Shaping a minibinder against the endoribonuclease YbeY

The starting design is a three-helix minibinder of 65 residues. Its second and third helices cradle a proline-rich loop of the target, YbeY from Aphanocapsa feldmannii, and the end of the third reaches the neighbouring strands. All structures and outcomes here are computed predictions, and none comes from an assay.

Target sequence: MELAFCLQVAPTAPLSLPWSEAQLQKLLQLWLRSLQQHLPDARRRRNYAVSLRVVGDADIAALNREWRQRSGATDVLAFAALDDPMPWPAELAREPLDLGDMVISLETAARQARQQGWGLDQEFAWLLAHGLLHLLGWDHPDEEALGEMLSHQQGLLEMAGVVHRDEPGKVWAPEQLPLEQSCPDGHGAS

Starting design: PSEKTKLAMFLLEEYEKFVKSPKIRADLRRMMQVVIDKADEYTEQEIILIGYRIWRLIKRKIAKQ

This is the structural model for those sequences.
């Protein structure tokens, strides 16, 4: 499996990324390989494309207002290209399947990492895994769907070696669950 | 050419304006030619959406330069 990964870090993101671009590339490829067997046949490909923008709170708050009709900063936005079903020419089947865009606020991630009691690398991996699941079509409209999504997400974090040392379930706290389709602010339980 | 074929050709012409690399432009033309050749198999909305998906792949190639 191949991944066309595009990473853009905004100049307004004052914190250093906790993962290199090469590490993020490998991580996303590993995760896609693991998740692929759970996808519909039309979404199972040898080649994917995804974009990640890492920004600050002001940038993501502006995007959140424009696209989600919300105020304030948030942790991750996912703009799933697969939400718009359309035919794709069979002659282009070897071209990457475009999954869409993720936007992560590094400032919000840092605050949430502190609140969760773990490292920024762990919080960033959590947000990245969550955003990827949304791009692939997972959502949490009810308790059963949320449970399935979080089960996949826990598996992805384990592959990254990203679990809470003292309490693996601590990455998930109910009181931090957001009310909408955007990714949760932190690791709240549904 | 049909109106759908003209639409697909128009999208290629518009996207090409933003592509300076000969290699990337050749990729854009190759992919859009598939849409042009099969334009009558799609709706106009589908042509626009497929063209936009091709354009996103090309933008990623441009960003990697």
């Amino acid at each position: 499996m191949e991944l066309a990964f595009c990473l853009q870090v905004a100049p307004t993101a004052p914190l250093s990324l906790p993962w290199s671009e090469a590490q993020l590339q490998k991580l996303l490829q590993l995760w896609l390989r693991s998740l692929q067997q759970h996808l519909p046949d039309a979404r199972r490909r040898r080649n994917y494309a995804v974009s990640l923008r890492v920004v600050g709170d002001a940038d993501i708050a502006a995007l959140n207002r424009e696209w989600r009709q919300r105020s304030g900063a948030t942790d991750v936005l996912a703009f799933a290209a697969l939400d718009d079903p359309m035919p794709w020419p069979a002659e282009l089947a070897r071209e990457p399947l475009d999954l869409g865009d993720m936007v992560i606020s590094l400032e919000t991630a840092a605050r949430q990492a502190r609140q969760q009691g773990w490292g920024l690398d762990q919080e960033f991996a959590w947000l990245l895994a969550h955003g990827l699941l949304h791009l692939l079509g997972w959502d949490h409209p009810d308790e059963e769907a949320l449970g399935e999504m979080l089960s996949h997400q826990q598996g992805l974090l384990e592959m990254a070696g990203v679990v809470h040392r003292d309490e693996p379930g601590k990455v998930w706290a109910p009181e931090q669950l957001p009310l909408e389709q955007s990714c949760p602010d932190g690791h709240g339980a549904s | 050419p049909s109106e759908k074929t003209k639409l697909a050709m128009f999208l290629l012409e518009e996207y090409e304006k933003f592509v300076k690399s000969p290699k990337i432009r050749a990729d854009l033309r190759r992919m859009m030619q598939v849409v042009i050749d099969k334009a009558d198999e799609y709706t106009e909305q589908e042509i626009i959406l497929i063209g936009y998906r091709i354009w996103r792949l090309i933008k990623r190639k441009i960003a990697k330069q």

The binder's M31, V34, Y42, L49, I50, I54 and L57 rest against the target's loop between M86 and P96. Its R30, K38, R56 and R60 pair with the target's acidic side chains. Each round mutates the best binder so far, called the reference.

Round 1 changes Y to M at position 42, L to P at 57 and R to M at 60. Y42 touches the target's P87, and L57 its W88 and P96. R60 lies across the target's C6, A49 and V50, hydrogen-bonds to S51 and the G100 backbone, and pairs with D98. Our model suggests that these mutations severely hinder recognition, and no reliable pose emerges. Proline probably disrupts the third helix, while methionine cannot replace arginine's polar bonds.

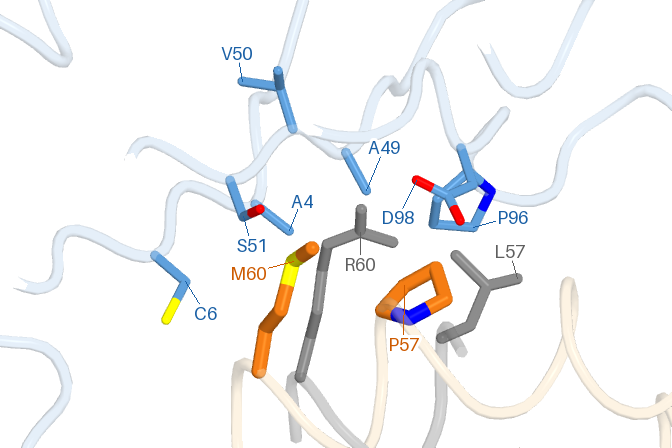
Positions 60 (R to M) and 57 (L to P), with old side chains gray, new ones orange and target residues, including S51, P96 and D98, blue. Only one of the repeated predictions is pictured each time, with dashes for its possible hydrogen bonds; the text follows the consensus of the predictions, so the two can differ.

Round 2 changes Q to E at position 45, E to D at 46 and A to L at 63. Q45 has no lasting target contact, E46 touches the target's P87, and A63 grazes its C6. Predicted binding improves, and this becomes the reference. E45 stays free, D46 keeps the P87 contact, and L63 settles against the target's C6 and Q8. The larger hydrophobic side chain plausibly helps, though its effect is not isolated.

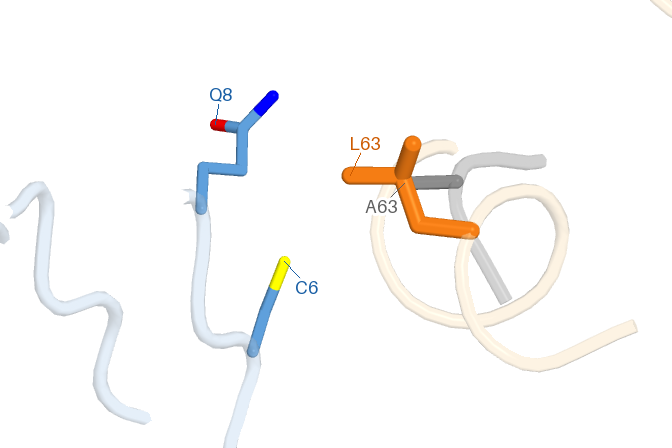
A to L at position 63, beside the target's C6 and Q8.

Round 3 changes R to K at position 30, where arginine forms a salt bridge with the target's E95. Modelled affinity worsens, so the reference stands. Lysine makes no persistent contact, suggesting that the bridge needs arginine's reach and broad charged tip.

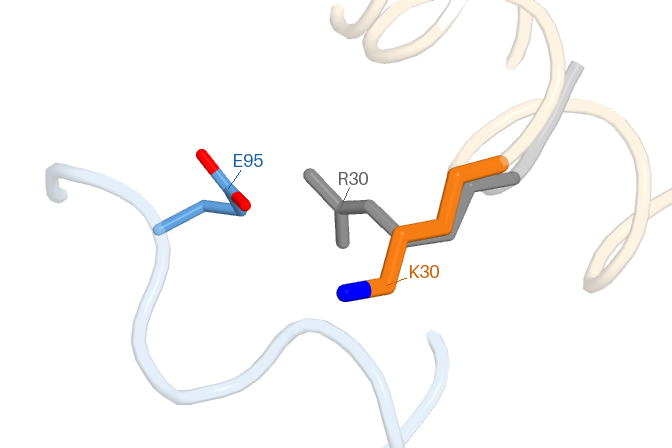
R to K at position 30, with the target's E95.

Round 4 changes V to P at position 34, I to D at 50 and K to R at 64. V34 touches the target's P89, E91 and L92, and I50 its W88 and P89. K64 bonds to the target's F5 backbone and E21. The model suggests that recognition suffers greatly, and it cannot place the binder reliably. A proline within a helix and a charge against nonpolar rings are likelier causes than the conservative change at 64.

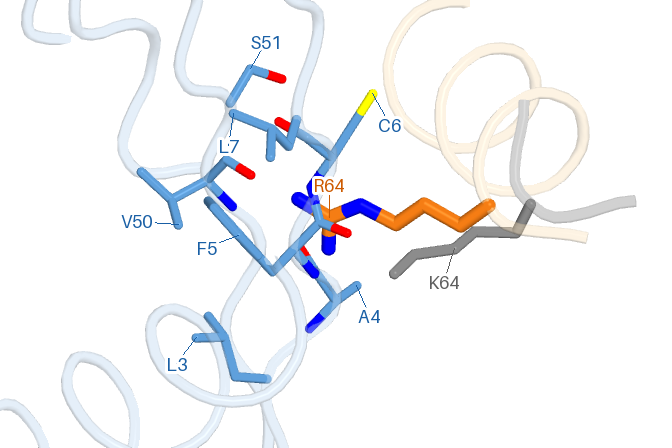
K to R at position 64, laid onto the earlier design's pose near the target's A4, F5 and C6.

Round 5 changes R to L at position 30, V to L at 34 and R to H at 60. The old residues meet the target's E95, its loop around P89, and its strands and D98, respectively. Predicted binding deteriorates sharply. The pose shifts, L30 makes no lasting contact and L34 loses the target's P89. H60 still rests on the strands but no longer bonds to S51 or D98. Losing the salt bridges of both arginines probably contributes.

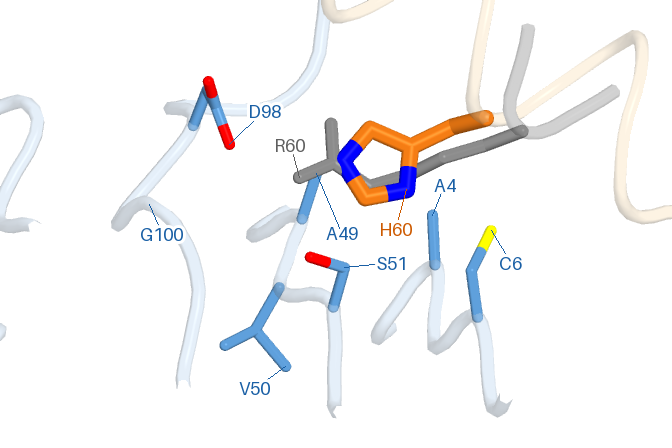
R to H at position 60, among the target's C6, A49, V50, S51 and D98.

Round 6 changes M to E at position 9 and F to E at 18, both in the first helix and without stable target contacts. Computed affinity improves, and both mutations carry forward. Neither glutamate engages the target, so contacts do not explain the gain. The binder's own fold or surface may benefit.

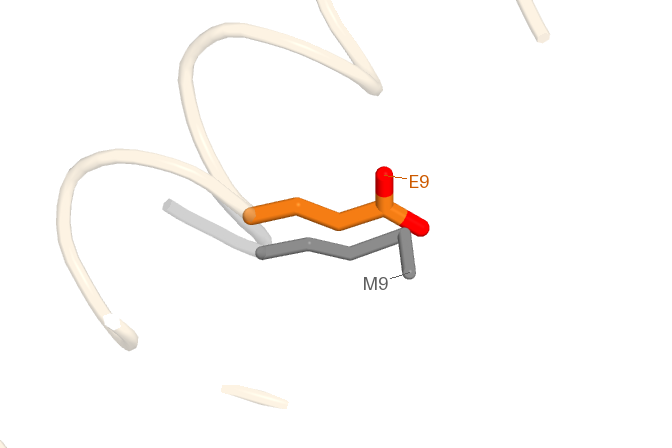
M to E at position 9, with no target residue close enough to draw.

Round 7 changes Y to M at position 42 alone, replacing the ring that lies against the target's P87. Our model suggests that this hinders recognition, so tyrosine stays. Methionine only brushes the target's P89, and the binder's R53 loses a salt bridge to D98. A flat aromatic face probably suits proline better than a flexible chain does.

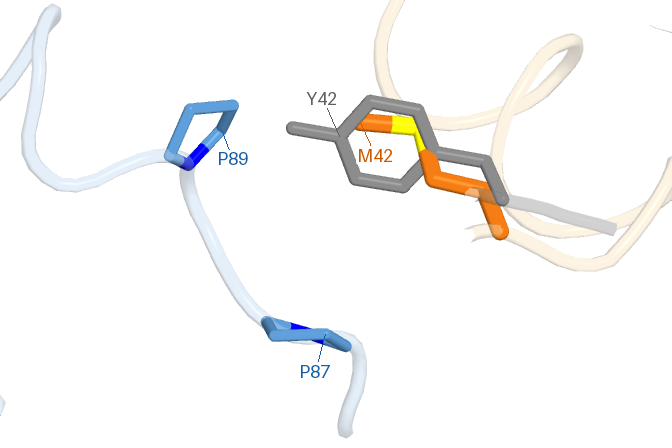
Y to M at position 42, near the target's P87 and P89.

Round 8 changes Y to I at position 42, R to V at 60 and K to W at 64. These residues touch the target's P87, its strands and D98, and its F5 backbone, respectively. Predicted binding falls far below the reference. I42 loses contact, V60 reaches only the target's A4, and W64 skims A4, F5 and Q25. The hydrophobic replacements appear to give up polar bonds for little packing in return.

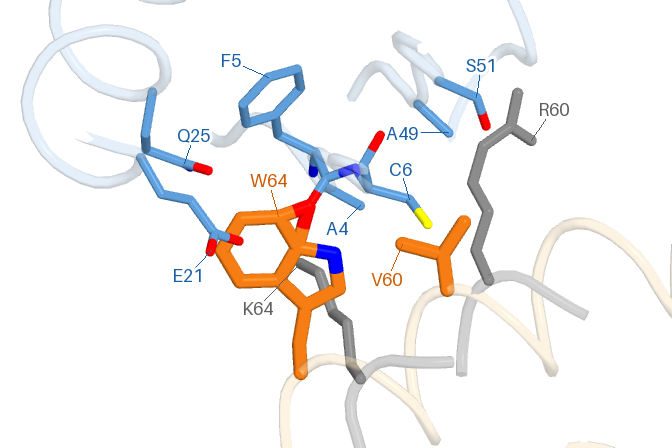
R to V at position 60 and K to W at 64, near the target's A4, F5, C6 and Q25.

Round 9 changes K to E at position 59, a third-helix residue with no sustained target contact. Modelled affinity improves greatly, giving a new reference. E59 does not engage the target either. Elsewhere, the binder's R53 loses its bond to the target's A81 backbone, R56 its bridge to D98, and L63 its contact with Q8. These losses do not explain the gain. Glutamate may steady a helix crowded with positive charges.

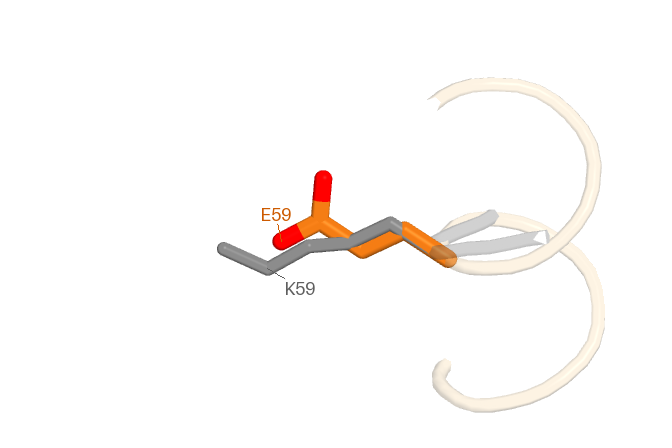
K to E at position 59, with no target residue near enough to show.

Round 10 changes R to Q at position 56, where arginine hydrogen-bonds to the target's S51 and pairs with D101. The model suggests that recognition is strongly hindered. Glutamine only grazes the target's D98, and the binder's R53, R60 and K64 each lose a polar contact. A long, positive side chain here seems to support the surrounding network.

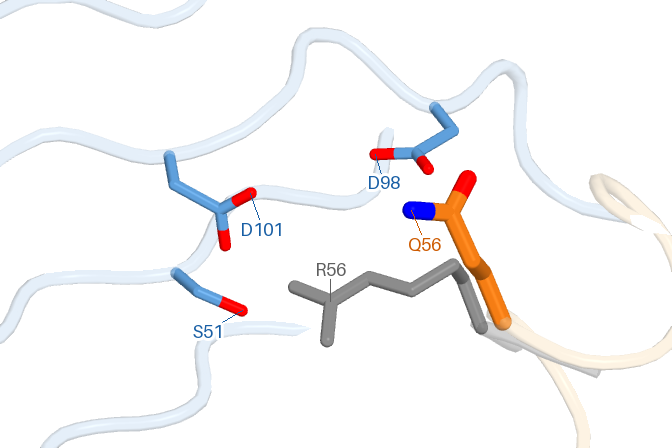
R to Q at position 56, with the target's S51, D98 and D101.

Round 11 changes M to L at position 31 and R to F at 53. M31 touches the target's L92 and E95, while R53 lies against its A81, M86, W88 and D98 and pairs with D84 and D98. Predicted binding deteriorates greatly. L31 loses the L92 contact, and F53 keeps the packing but cannot form the salt bridges. Filling this acidic site may not be enough, though the change at 31 could share the blame.

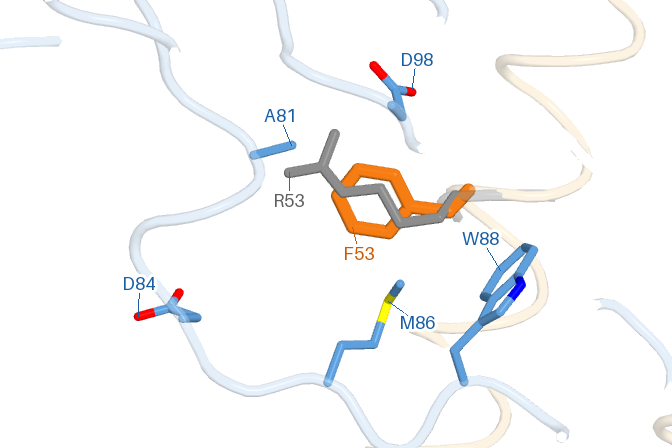
R to F at position 53, among the target's A81, D84, M86, W88 and D98.

Round 12 restores three starting residues: D to E at position 46, E to K at 59 and L to A at 63. D46 touches the target's P87, E59 is free, and L63 rests on the target's C6. Computed affinity is much worse. E46 keeps the P87 contact, K59 stays free and A63 hardly reaches C6. The binder's R53 trades its bridge to the target's D98 for backbone bonds. The decline fits the benefit of E59 in round 9, but the other reversals may contribute.

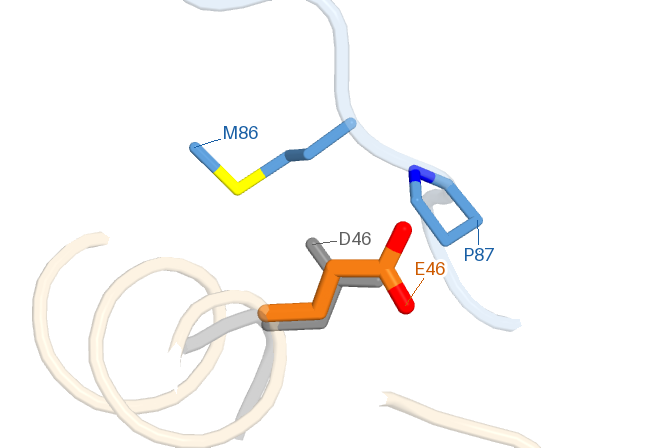
D to E at position 46, beside the target's M86 and P87.

Round 13 changes R to A at position 30, R to K at 53 and R to Y at 56. These arginines pair with the target's E95, its D84 and D98, and its D101, respectively. Our model suggests a severe loss of recognition, with no dependable pose. Only position 53 stays positive, which probably leaves too little to hold the acidic surface.

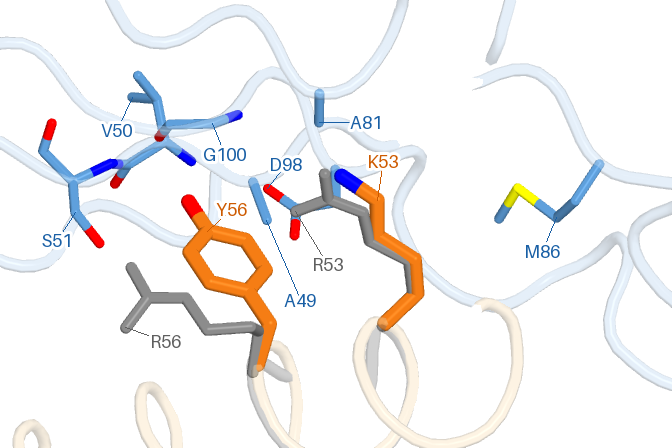
R to K at position 53 and R to Y at 56, laid onto the earlier design's pose near the target's S51, M86 and D98.

Round 14 changes R to M at position 56, L to K at 57 and L to I at 63. R56 bonds to the target's S51 and D101, L57 touches its W88 and P96, and L63 its C6. Predicted binding deteriorates steeply, and the binder's placement is uncertain. Removing charge beside an aspartate while adding it against nonpolar rings likely mismatches both sites.

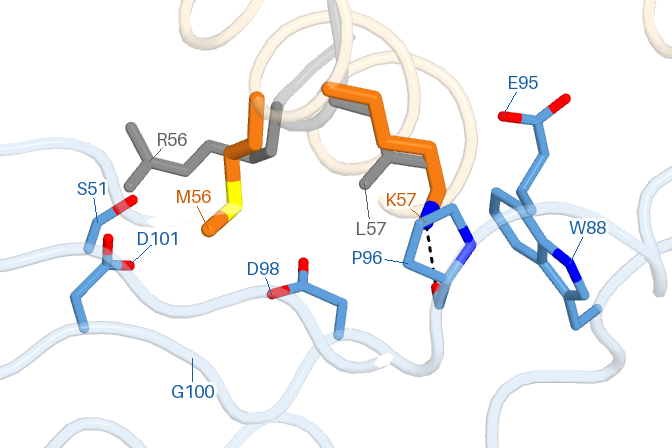
L to K at position 57 and R to M at 56, near the target's W88, P96, D98 and D101.

Round 15 changes R to E at position 53, I to K at 54 and L to V at 63. R53 pairs with the target's D84 and D98, I54 touches its W88 and L92, and L63 its C6. Modelled affinity is far worse, and no credible complex results. Glutamate would probably repel the aspartates, and lysine would put a charge in a hydrophobic patch.

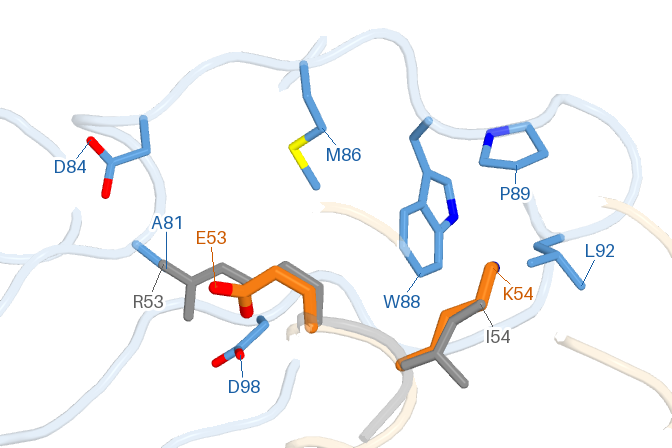
R to E at position 53 and I to K at 54, laid onto the earlier design's pose near the target's D84, W88, L92 and D98.

Round 16 changes L to I at position 57, where leucine lies against the target's W88 and P96. The model suggests that this hinders recognition, so leucine stays. Isoleucine keeps W88 but touches E95 in place of P96. Branching closer to the backbone apparently fits this spot less well.

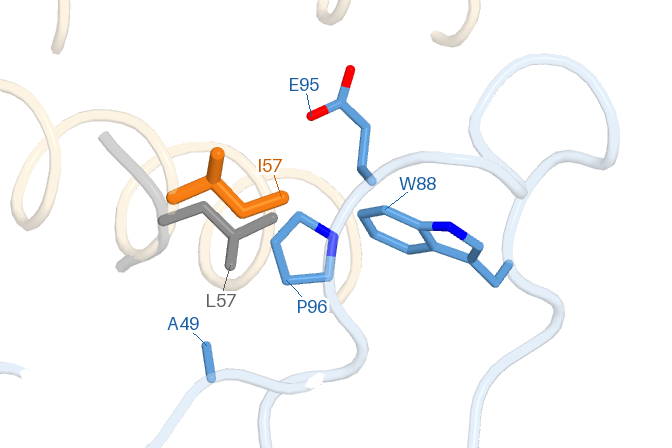
L to I at position 57, with the target's W88, E95 and P96.

The best design overall comes from round 9 and carries E9, E18, E45, D46, E59 and L63. It is predicted to bind far better than the start, with a well-defined interface.

Final design: PSEKTKLAEFLLEEYEKEVKSPKIRADLRRMMQVVIDKADEYTEEDIILIGYRIWRLIERKILKQ

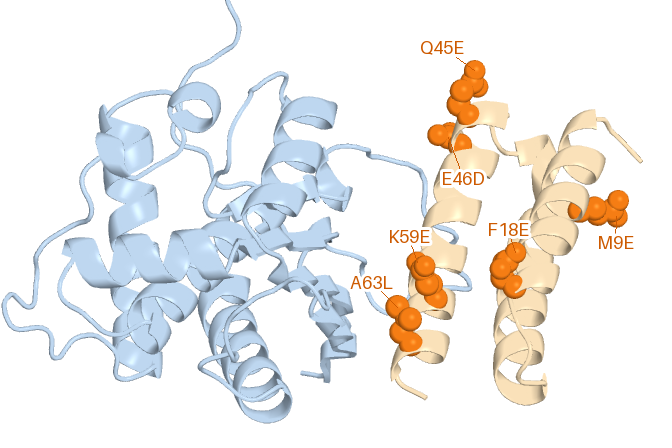
The whole final complex, with the target pale blue, the binder pale orange and side chains that differ from the start as orange spheres.

The predictions favor a binder that covers the target's loop with hydrophobic side chains and meets its acidic residues with arginine. M31, V34, L49, I50, I54 and L57 supply the packing, Y42 covers the target's P87, and L63 reaches its C6. On the polar side, R30 pairs with the target's E95, R53 with D84 and D98, R56 with D101, and R60 with D98, supported by K38 at E91 and K64 at E21. Single mutations back arginine at 30 and 56, tyrosine at 42 and leucine at 57, while the other contact positions are untested or changed only in combination.

Away from the target, the predictions favor glutamate, most clearly at position 59 and jointly at 9 and 18. They disfavor proline within the contacting helices, charges against the target's W88 patch, and replacement of the interface arginines. Even close substitutions, such as lysine at 30 or isoleucine at 57, are expected to weaken binding.